Reshaping a nanobody against an Rrf2 family regulator

The target is an Rrf2 family transcriptional regulator from Gemmatimonadota, possibly a single domain of it. The site spans helices and neighboring loops, where small and hydrophobic residues lie beside charged ones. All structures and outcomes here are computed, and none is measured.

Target sequence: MSRTAEHAVRALLYLAVNGPESVKASTIARELGAPANYMSKTLHALASAGILSSRRGPTGGFRLDVDPDRLTLADIIEVVDDPAPKDMCLVGNARCSDRTPCALHGRWKKVSNRVWEPLRSTTLADLLDGAGTTTT

Starting nanobody: QVQLVETGGGLVQPGGSLRLSCTASGFTSKPVLMTWYRQAPGKQRELVAVISISESNINYTDSVRGRFTISRDNTKNMVYLQMNSLKPEDTAVYYCNVPNNESWGQGTQVTVSS

Predicted starting complex, target first:
Amino acid sequence: MSRTAEHAVRALLYLAVNGPESVKASTIARELGAPANYMSKTLHALASAGILSSRRGPTGGFRLDVDPDRLTLADIIEVVDDPAPKDMCLVGNARCSDRTPCALHGRWKKVSNRVWEPLRSTTLADLLDGAGTTTT
Amino acid sequence: QVQLVETGGGLVQPGGSLRLSCTASGFTSKPVLMTWYRQAPGKQRELVAVISISESNINYTDSVRGRFTISRDNTKNMVYLQMNSLKPEDTAVYYCNVPNNESWGQGTQVTVSS
Repeated sequence: MSRTAEHAVRALLYLAVNGPESVKASTIARELGAPANYMSKTLHALASAGILSSRRGPTGGFRLDVDPDRLTLADIIEVVDDPAPKDMCLVGNARCSDRTPCALHGRWKKVSNRVWEPLRSTTLADLLDGAGTTTT
Repeated sequence: QVQLVETGGGLVQPGGSLRLSCTASGFTSKPVLMTWYRQAPGKQRELVAVISISESNINYTDSVRGRFTISRDNTKNMVYLQMNSLKPEDTAVYYCNVPNNESWGQGTQVTVSS
């Protein structure tokens, strides 16, 4: 999972716990210990994808705009990362695909699916339940 | 800026099939959800199907479950609705949309008639 995806998940968890009020990007960055402009870029990408809503001005900020039960880790990664890890060729063959497989294609696809499938089944709400010791 | 173009509608007999397409453009980030809606004459627009960007979350309204299949192609920014076993009550204008977008495309008319 990329650094961008990690920041996105942490920001979404923060917003889910501290909602429904909008929270400024600077507040989220400070609370998570992330660089402010990096956090702002990540939050705007999430808002552009429709995961967050954003509002300008002194009372502005970001808030969660999807049901946490309906948003998976795979969804978050697909929004903020490019390309998804499951589509990479292990040996760097630009033409590696199911149609033109390299020597390791089949084995890599099985490994990639084992990593990717838990991400498809884990929702933001699941992470909130697993964080039962979270303090506000 | 956001543009949604629905195609693939037409006149079909009961029991027939159609495949709708929606081309989405003008987005800065790929939409996390893409949704098909429909609106019959004199009725409110209703949700038909939704699909998430990773395809991990797919849901249908009860009246179409088992007959309609939603899919998306993120490389082409397209979403599809395969409609099988069509019934007269499926007659409507079909629209696609995305979160936080208040603009609608023209839609595509589906008419199921003997």

Residues are numbered sequentially along each chain, not by an antibody scheme. Of the nanobody's binding loops, CDR1 lies against target S48, A49, G50, I51 and V79, with binder V32 making a backbone-to-backbone hydrogen bond to A49. CDR2 covers the target's acidic D75 and E78 and reaches R70, T72 and R120, while CDR3 rests on target G50. Each round makes replacements in the best design so far, initially the starting nanobody, and is judged against it.

Round 1 combines S29T, S56R and N100H. In CDR1, S29 hydrogen-bonds with target A45 and S48 and touches A49. In CDR2, S56 hydrogen-bonds to target T72 and leans on R120, while N100 in CDR3 only grazes the target. If these replacements are introduced, binding is predicted to weaken sharply. The variant has no reliable placement on the target, so the loss cannot be traced to one position.

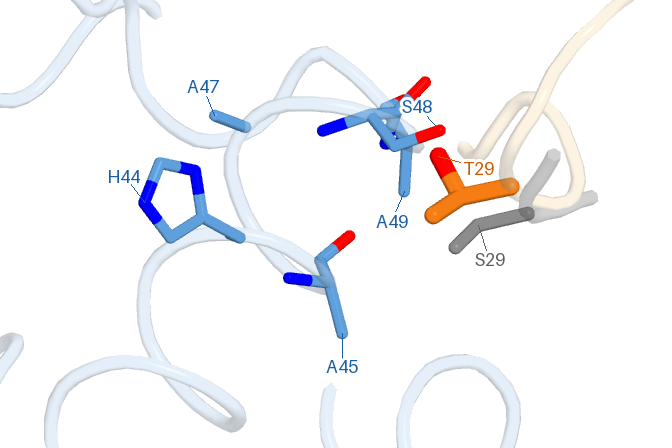
S29T is overlaid on the earlier pose near target A45, S48 and A49, with the old side chain gray, the new one orange and the target's residues blue. Each close-up shows one of several predicted models, with close polar atoms joined by dashes; the discussion ignores those that don't recur across predictions.

Round 2 tries I53E in CDR2, where the isoleucine lies against target D75, E78 and V79. In this binder, I53E greatly reduces predicted binding. No dependable complex emerges, plausibly because glutamate removes a hydrophobic contact and brings negative charge toward acidic neighbors.

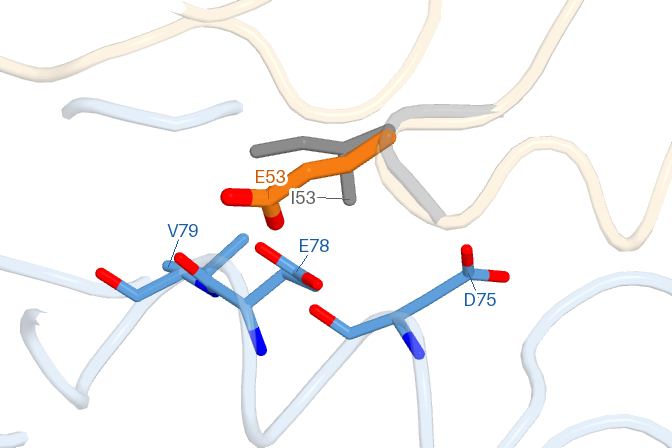
I53E is overlaid on the earlier pose beside target D75, E78 and V79.

Round 3 makes S29Q, S52Q and S56R. These serines hydrogen-bond to the target: S29 with A45 and S48, S52 in CDR2 with D75, and S56 with T72. With these on the binder, predicted binding is down. Q29 now bonds to the backbone of target V79, Q52 adds a bond to the backbone of R70, and binder K30 gains a salt bridge with target D82. R56, however, loses T72 and sits against the similarly charged target R120, which may outweigh those gains.

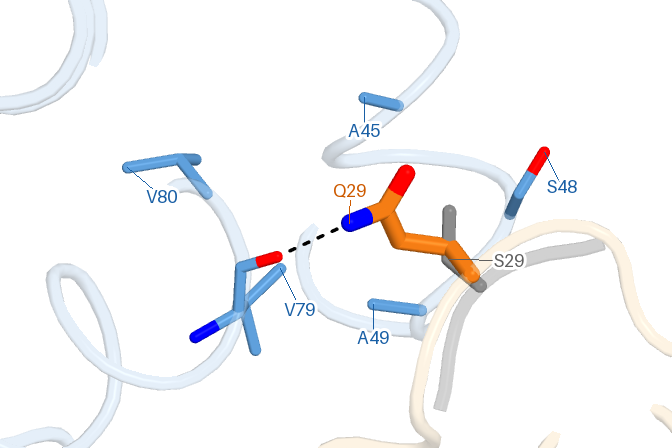
S29Q is shown with target A45, S48, A49 and V79.

Round 4 brings K30Y, P31V and S56K. In CDR1, K30 and P31 brush target A49, with K30 also near V79, while S56 contacts target T72 and R120. When these are applied, modelled contact with the target should weaken greatly. The bound position becomes uncertain. Losing proline could loosen CDR1, and lysine could repel R120, but neither is tested alone.

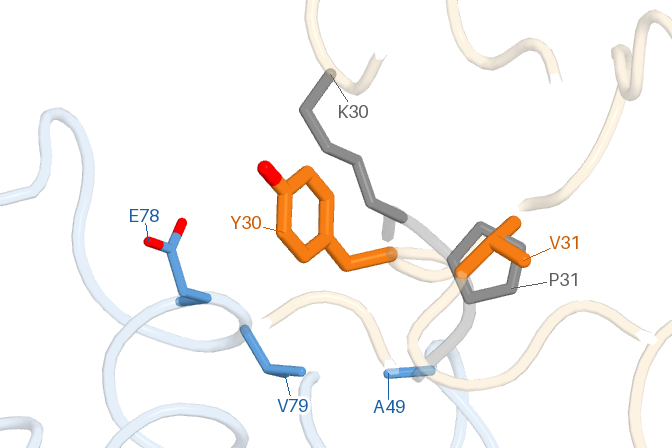
K30Y and P31V are overlaid on the earlier pose near target A49, E78 and V79.

Round 5 tests S52E, I53F and N100G. S52 and I53 both meet target D75, and N100 skims target A47, G50, L52 and D65. The short version: predicted binding is much worse. There is no trustworthy structure to inspect, though a carboxylate beside D75 and a bulky ring at binder position 53 are both suspects.

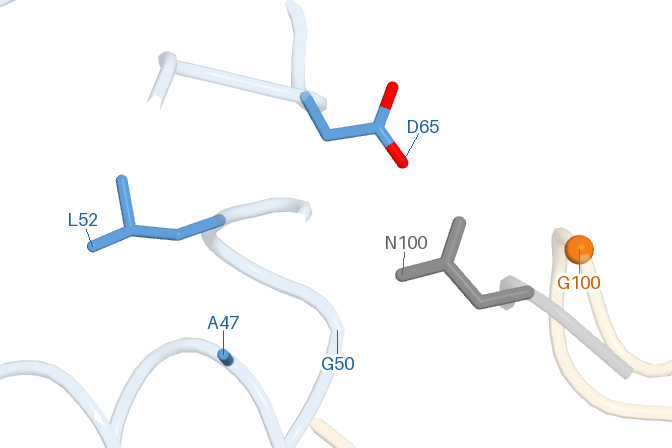
N100G is overlaid on the earlier pose near target A47, G50, L52 and D65.

Round 6 joins S29I, S52N and P99Y. S29 bonds with target A45 and S48, S52 bonds with target D75, and P99 in CDR3 rests on target G50. If these are introduced, binding is expected to fall steeply. The nanobody finds no clear position. Isoleucine cannot supply serine's side-chain hydrogen bond, but the added bulk elsewhere may matter as much.

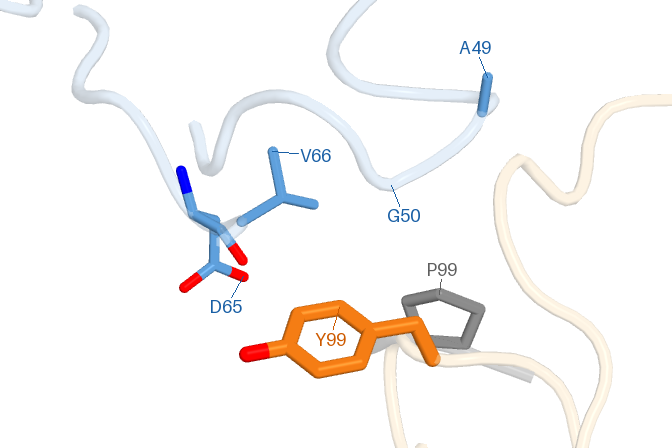
P99Y is overlaid on the earlier pose near target A49, G50, D65 and V66.

Round 7 alters CDR2 with S52R, S56Q and N57W. The original residues hydrogen-bond to target D75, T72 and the backbone of R70, respectively. In this binder, the combination severely reduces predicted binding. No convincing complex forms. Although arginine complements D75 in charge, these larger side chains may not fit where the loop approaches so closely.

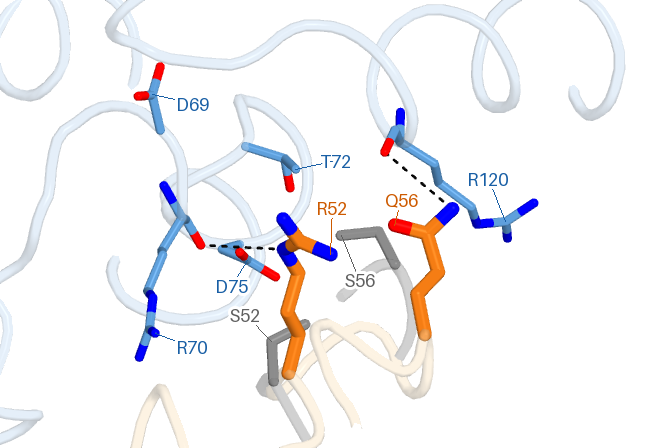
S52R and S56Q are shown with target R70, T72, D75 and R120.

Round 8 makes E102D, shortening a CDR3 residue that has no persistent contact with the target. With E102D on the binder, computed binding is down. D102 makes no lasting contact either, while the backbone of binder S29 loses its bond to target S48. The effect may be indirect, since local contacts do not explain it.

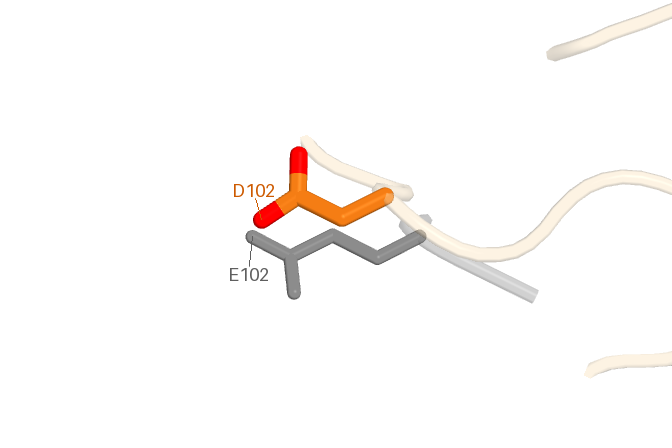
E102D is shown with no target residue close enough to draw.

Round 9 combines T28K, S29T and S54L. T28 in CDR1 grazes target S48, and S29 bonds with A45 and S48. S54 in CDR2 nestles against target A74 and holds D75 through both backbone and hydroxyl. When these are applied, predicted binding should weaken drastically. The resulting placement is unreliable. Leucine removes that hydroxyl and adds bulk, a plausible cause that this round does not isolate.

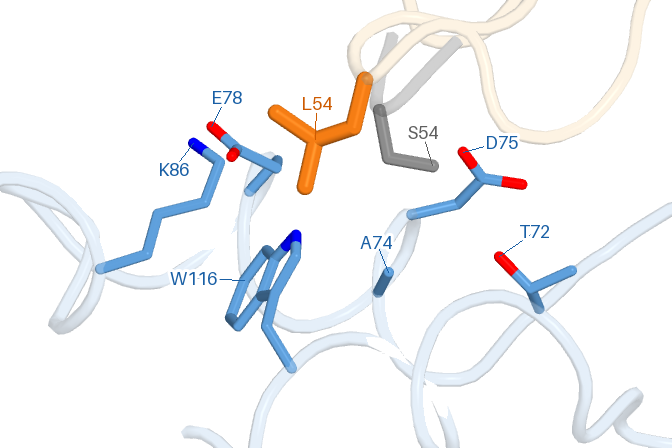
S54L is overlaid on the earlier pose near target T72, A74, D75 and E78.

Round 10 tries P99R, replacing the proline that rests on target G50. The short version for P99R: binding is predicted to be worse. R99 hydrogen-bonds to the backbone of target D65 but leaves G50. A bond from a long, flexible side chain may not repay the cost of holding it still.

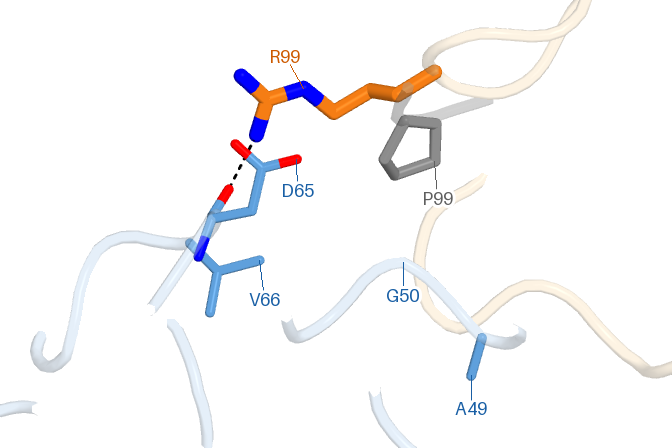
P99R is shown with target A49, G50, D65 and V66.

Round 11 tests I53L at the contact with target D75, E78 and V79. If I53L is introduced, binding is predicted to weaken greatly. No well-defined complex remains. Leucine matches isoleucine in size and hydrophobicity, so the result suggests that the position of the side chain's branch matters here.

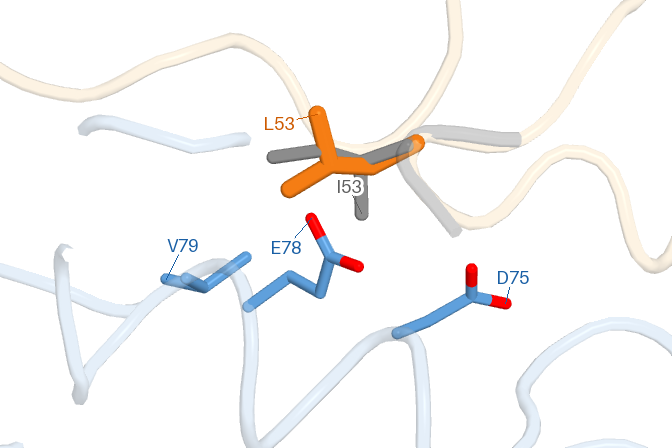
I53L is shown with target D75, E78 and V79.

Round 12 makes N100P, where asparagine lightly touches target A47, G50, L52 and D65. In this binder, N100P sharply reduces expected binding. The bound arrangement is unresolved. Those faint contacts hardly explain the loss, but proline restricts the backbone and removes its amide hydrogen, which could distort CDR3.

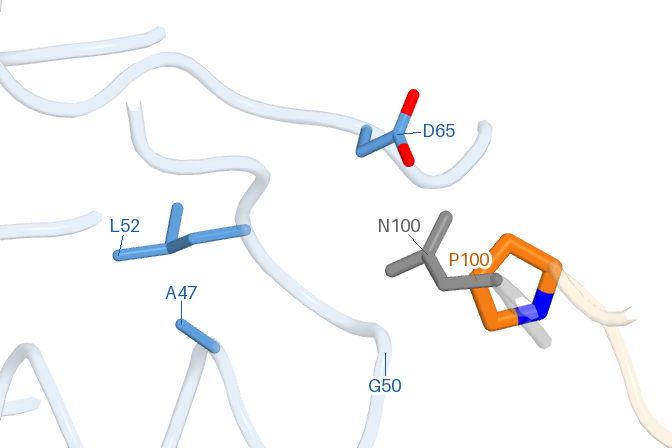
N100P is shown with target A47, G50, L52 and D65.

Round 13 brings P31Y, I53R and N57Q. P31 brushes target A49, I53 covers target D75, E78 and V79, and N57 bonds to the backbone of target R70. With these on the binder, predicted binding is far down. No credible placement appears. The other variants at position 53 make losing isoleucine a likely contributor, despite arginine's complementary charge.

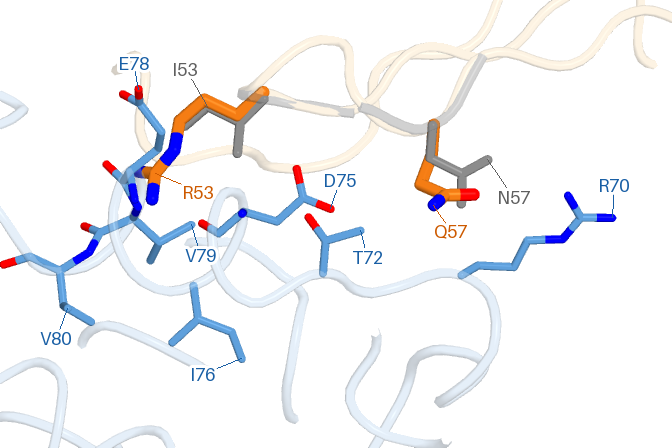
I53R and N57Q are overlaid on the earlier pose near target R70, D75, E78 and V79.

Round 14 combines N57S, P99S and E102D. N57 leans on target R70 and bonds to its backbone, P99 touches target G50, and E102 has no stable partner. When these are applied, predicted binding should strengthen, and all are carried into the new best design so far. S57 keeps the R70 bond, and S99 gains one to the backbone of target A49. Binder S29 loses its S48 bond and A49 packing, and S56 its packing against T72. Since E102D alone is unfavorable in round 8, one or both serines probably supply the gain.

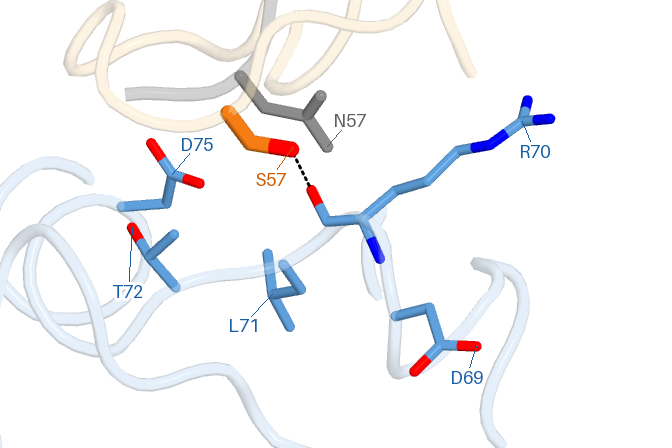
N57S is shown with target R70, L71, T72 and D75.

Round 15 makes L33N, S54T and S57N. L33 in CDR1 grazes target V66 and R70, S54 contacts target A74, D75 and R120, and S57 bonds to R70's backbone. The short version: expected binding is worse. N33 has no consistent contact, T54 keeps its hydrogen bonds but packs toward target E78, and N57 touches R70 without bonding. Binder S99 loses its bond to target A49. New bonds from binder S56 to target D75 and binder N100 to target A47 apparently do not compensate.

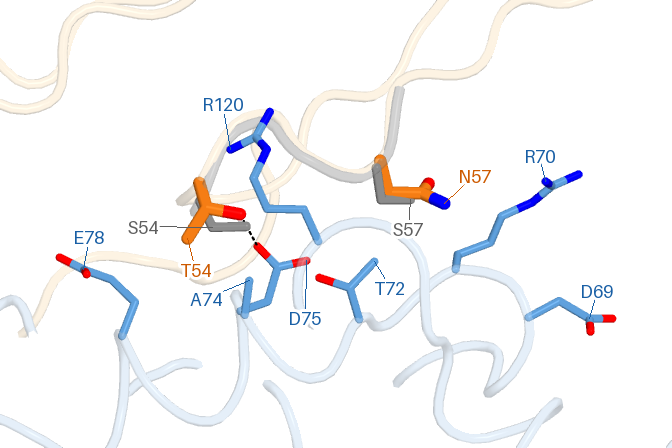
S54T and S57N are shown with target R70, A74, D75, E78 and R120.

Round 16 tries S52N alone, at a serine that hydrogen-bonds to target D75. If S52N is introduced, binding is predicted to weaken greatly. N52 keeps the bond and presses against D75, and binder S54 and N100 gain bonds to target T72 and A47, respectively. Binder S57, however, loses its bond to target R70. The larger residue may displace CDR2, though the contacts do not explain so large a drop.

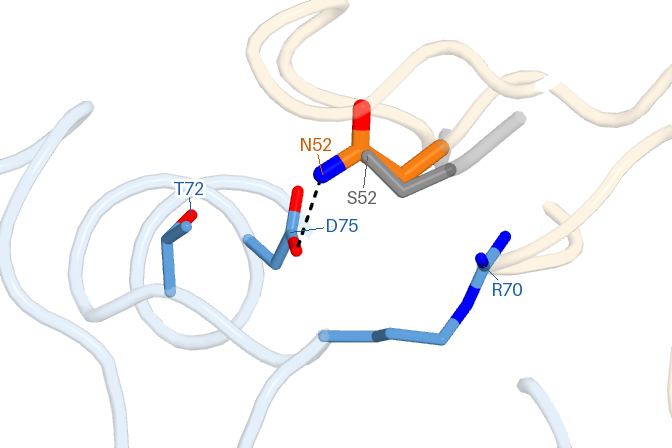
S52N is shown with target R70, T72 and D75.

Round 17 tests L33Y, where leucine only skims target V66 and R70. In this binder, L33Y boosts predicted binding and joins the best design so far. Y33 lies against V66 and hydrogen-bonds to the backbone of R70, suggesting that its ring and hydroxyl span a gap that leucine and asparagine cannot. Binder S99 loses its bond to target A49, while N100 gains one to target A47, as it also does in the unfavorable rounds 15 and 16.

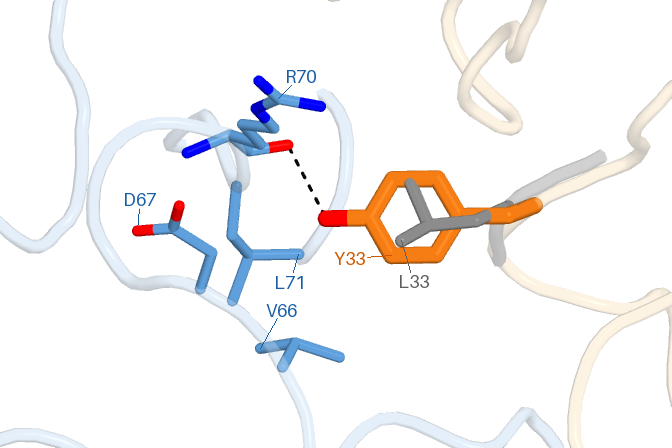
L33Y is shown with target V66, D67, R70 and L71.

Round 18 makes S54D, at the serine that sits against target A74 and hydrogen-bonds to D75. With S54D on the binder, predicted binding is down from the best design so far. D54 forms salt bridges with target K86 and R120 and a hydrogen bond to W116. It also gives up the side-chain bond to D75 and puts negative charge near D75 and E78, which probably costs more than the new contacts return.

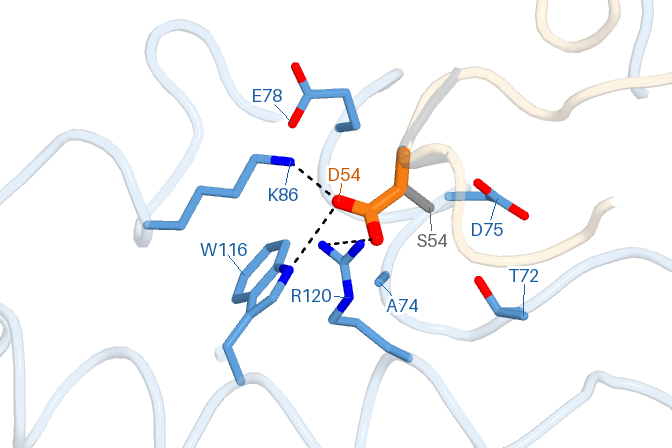
S54D is shown with target D75, E78, K86, W116 and R120.

The best design overall comes from round 17. It carries L33Y, N57S, P99S and E102D, has a confidently modelled interface, and is predicted to bind far better than the starting nanobody.

Final nanobody: QVQLVETGGGLVQPGGSLRLSCTASGFTSKPVYMTWYRQAPGKQRELVAVISISESSINYTDSVRGRFTISRDNTKNMVYLQMNSLKPEDTAVYYCNVSNNDSWGQGTQVTVSS

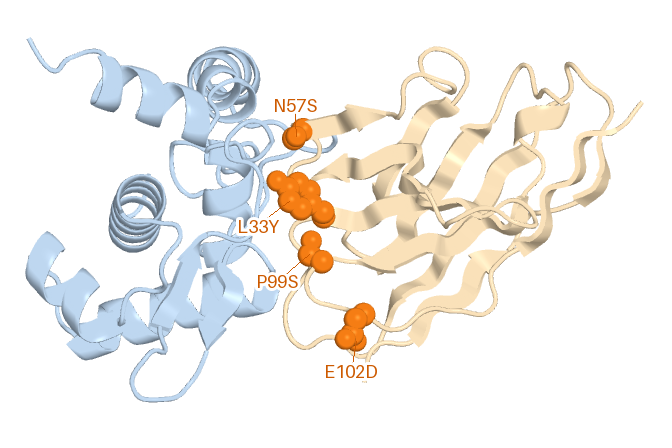
The whole final complex shows the target in pale blue and the binder in pale orange, with side chains that differ from the start as orange spheres.

Against this target, the predictions favor small polar side chains in CDR2. Binder S52 and S54 hydrogen-bond to target D75, S56 to T72, and S57 to the backbone of R70. Among them, position 53 favors isoleucine against target D75, E78 and V79, where even leucine fares poorly. In CDR1, the compact hydrophobic V32 covers target A49, G50, I51 and V79, although no round tests it. Tyrosine at binder position 33, reaching target V66 and R70, is the only gain tied to a single replacement. At the edges, binder S29, N59 and N100 meet target S48, R70 and A47, respectively.

The predictions disfavor enlarging the CDR2 serines, placing acidic side chains near target D75 and E78, and putting arginine at binder position 99 or proline at 100. Extra hydrogen bonds and salt bridges alone are a poor guide. The favored design preserves the close fit around D75 and adds reach beside V66, where there appears to be room.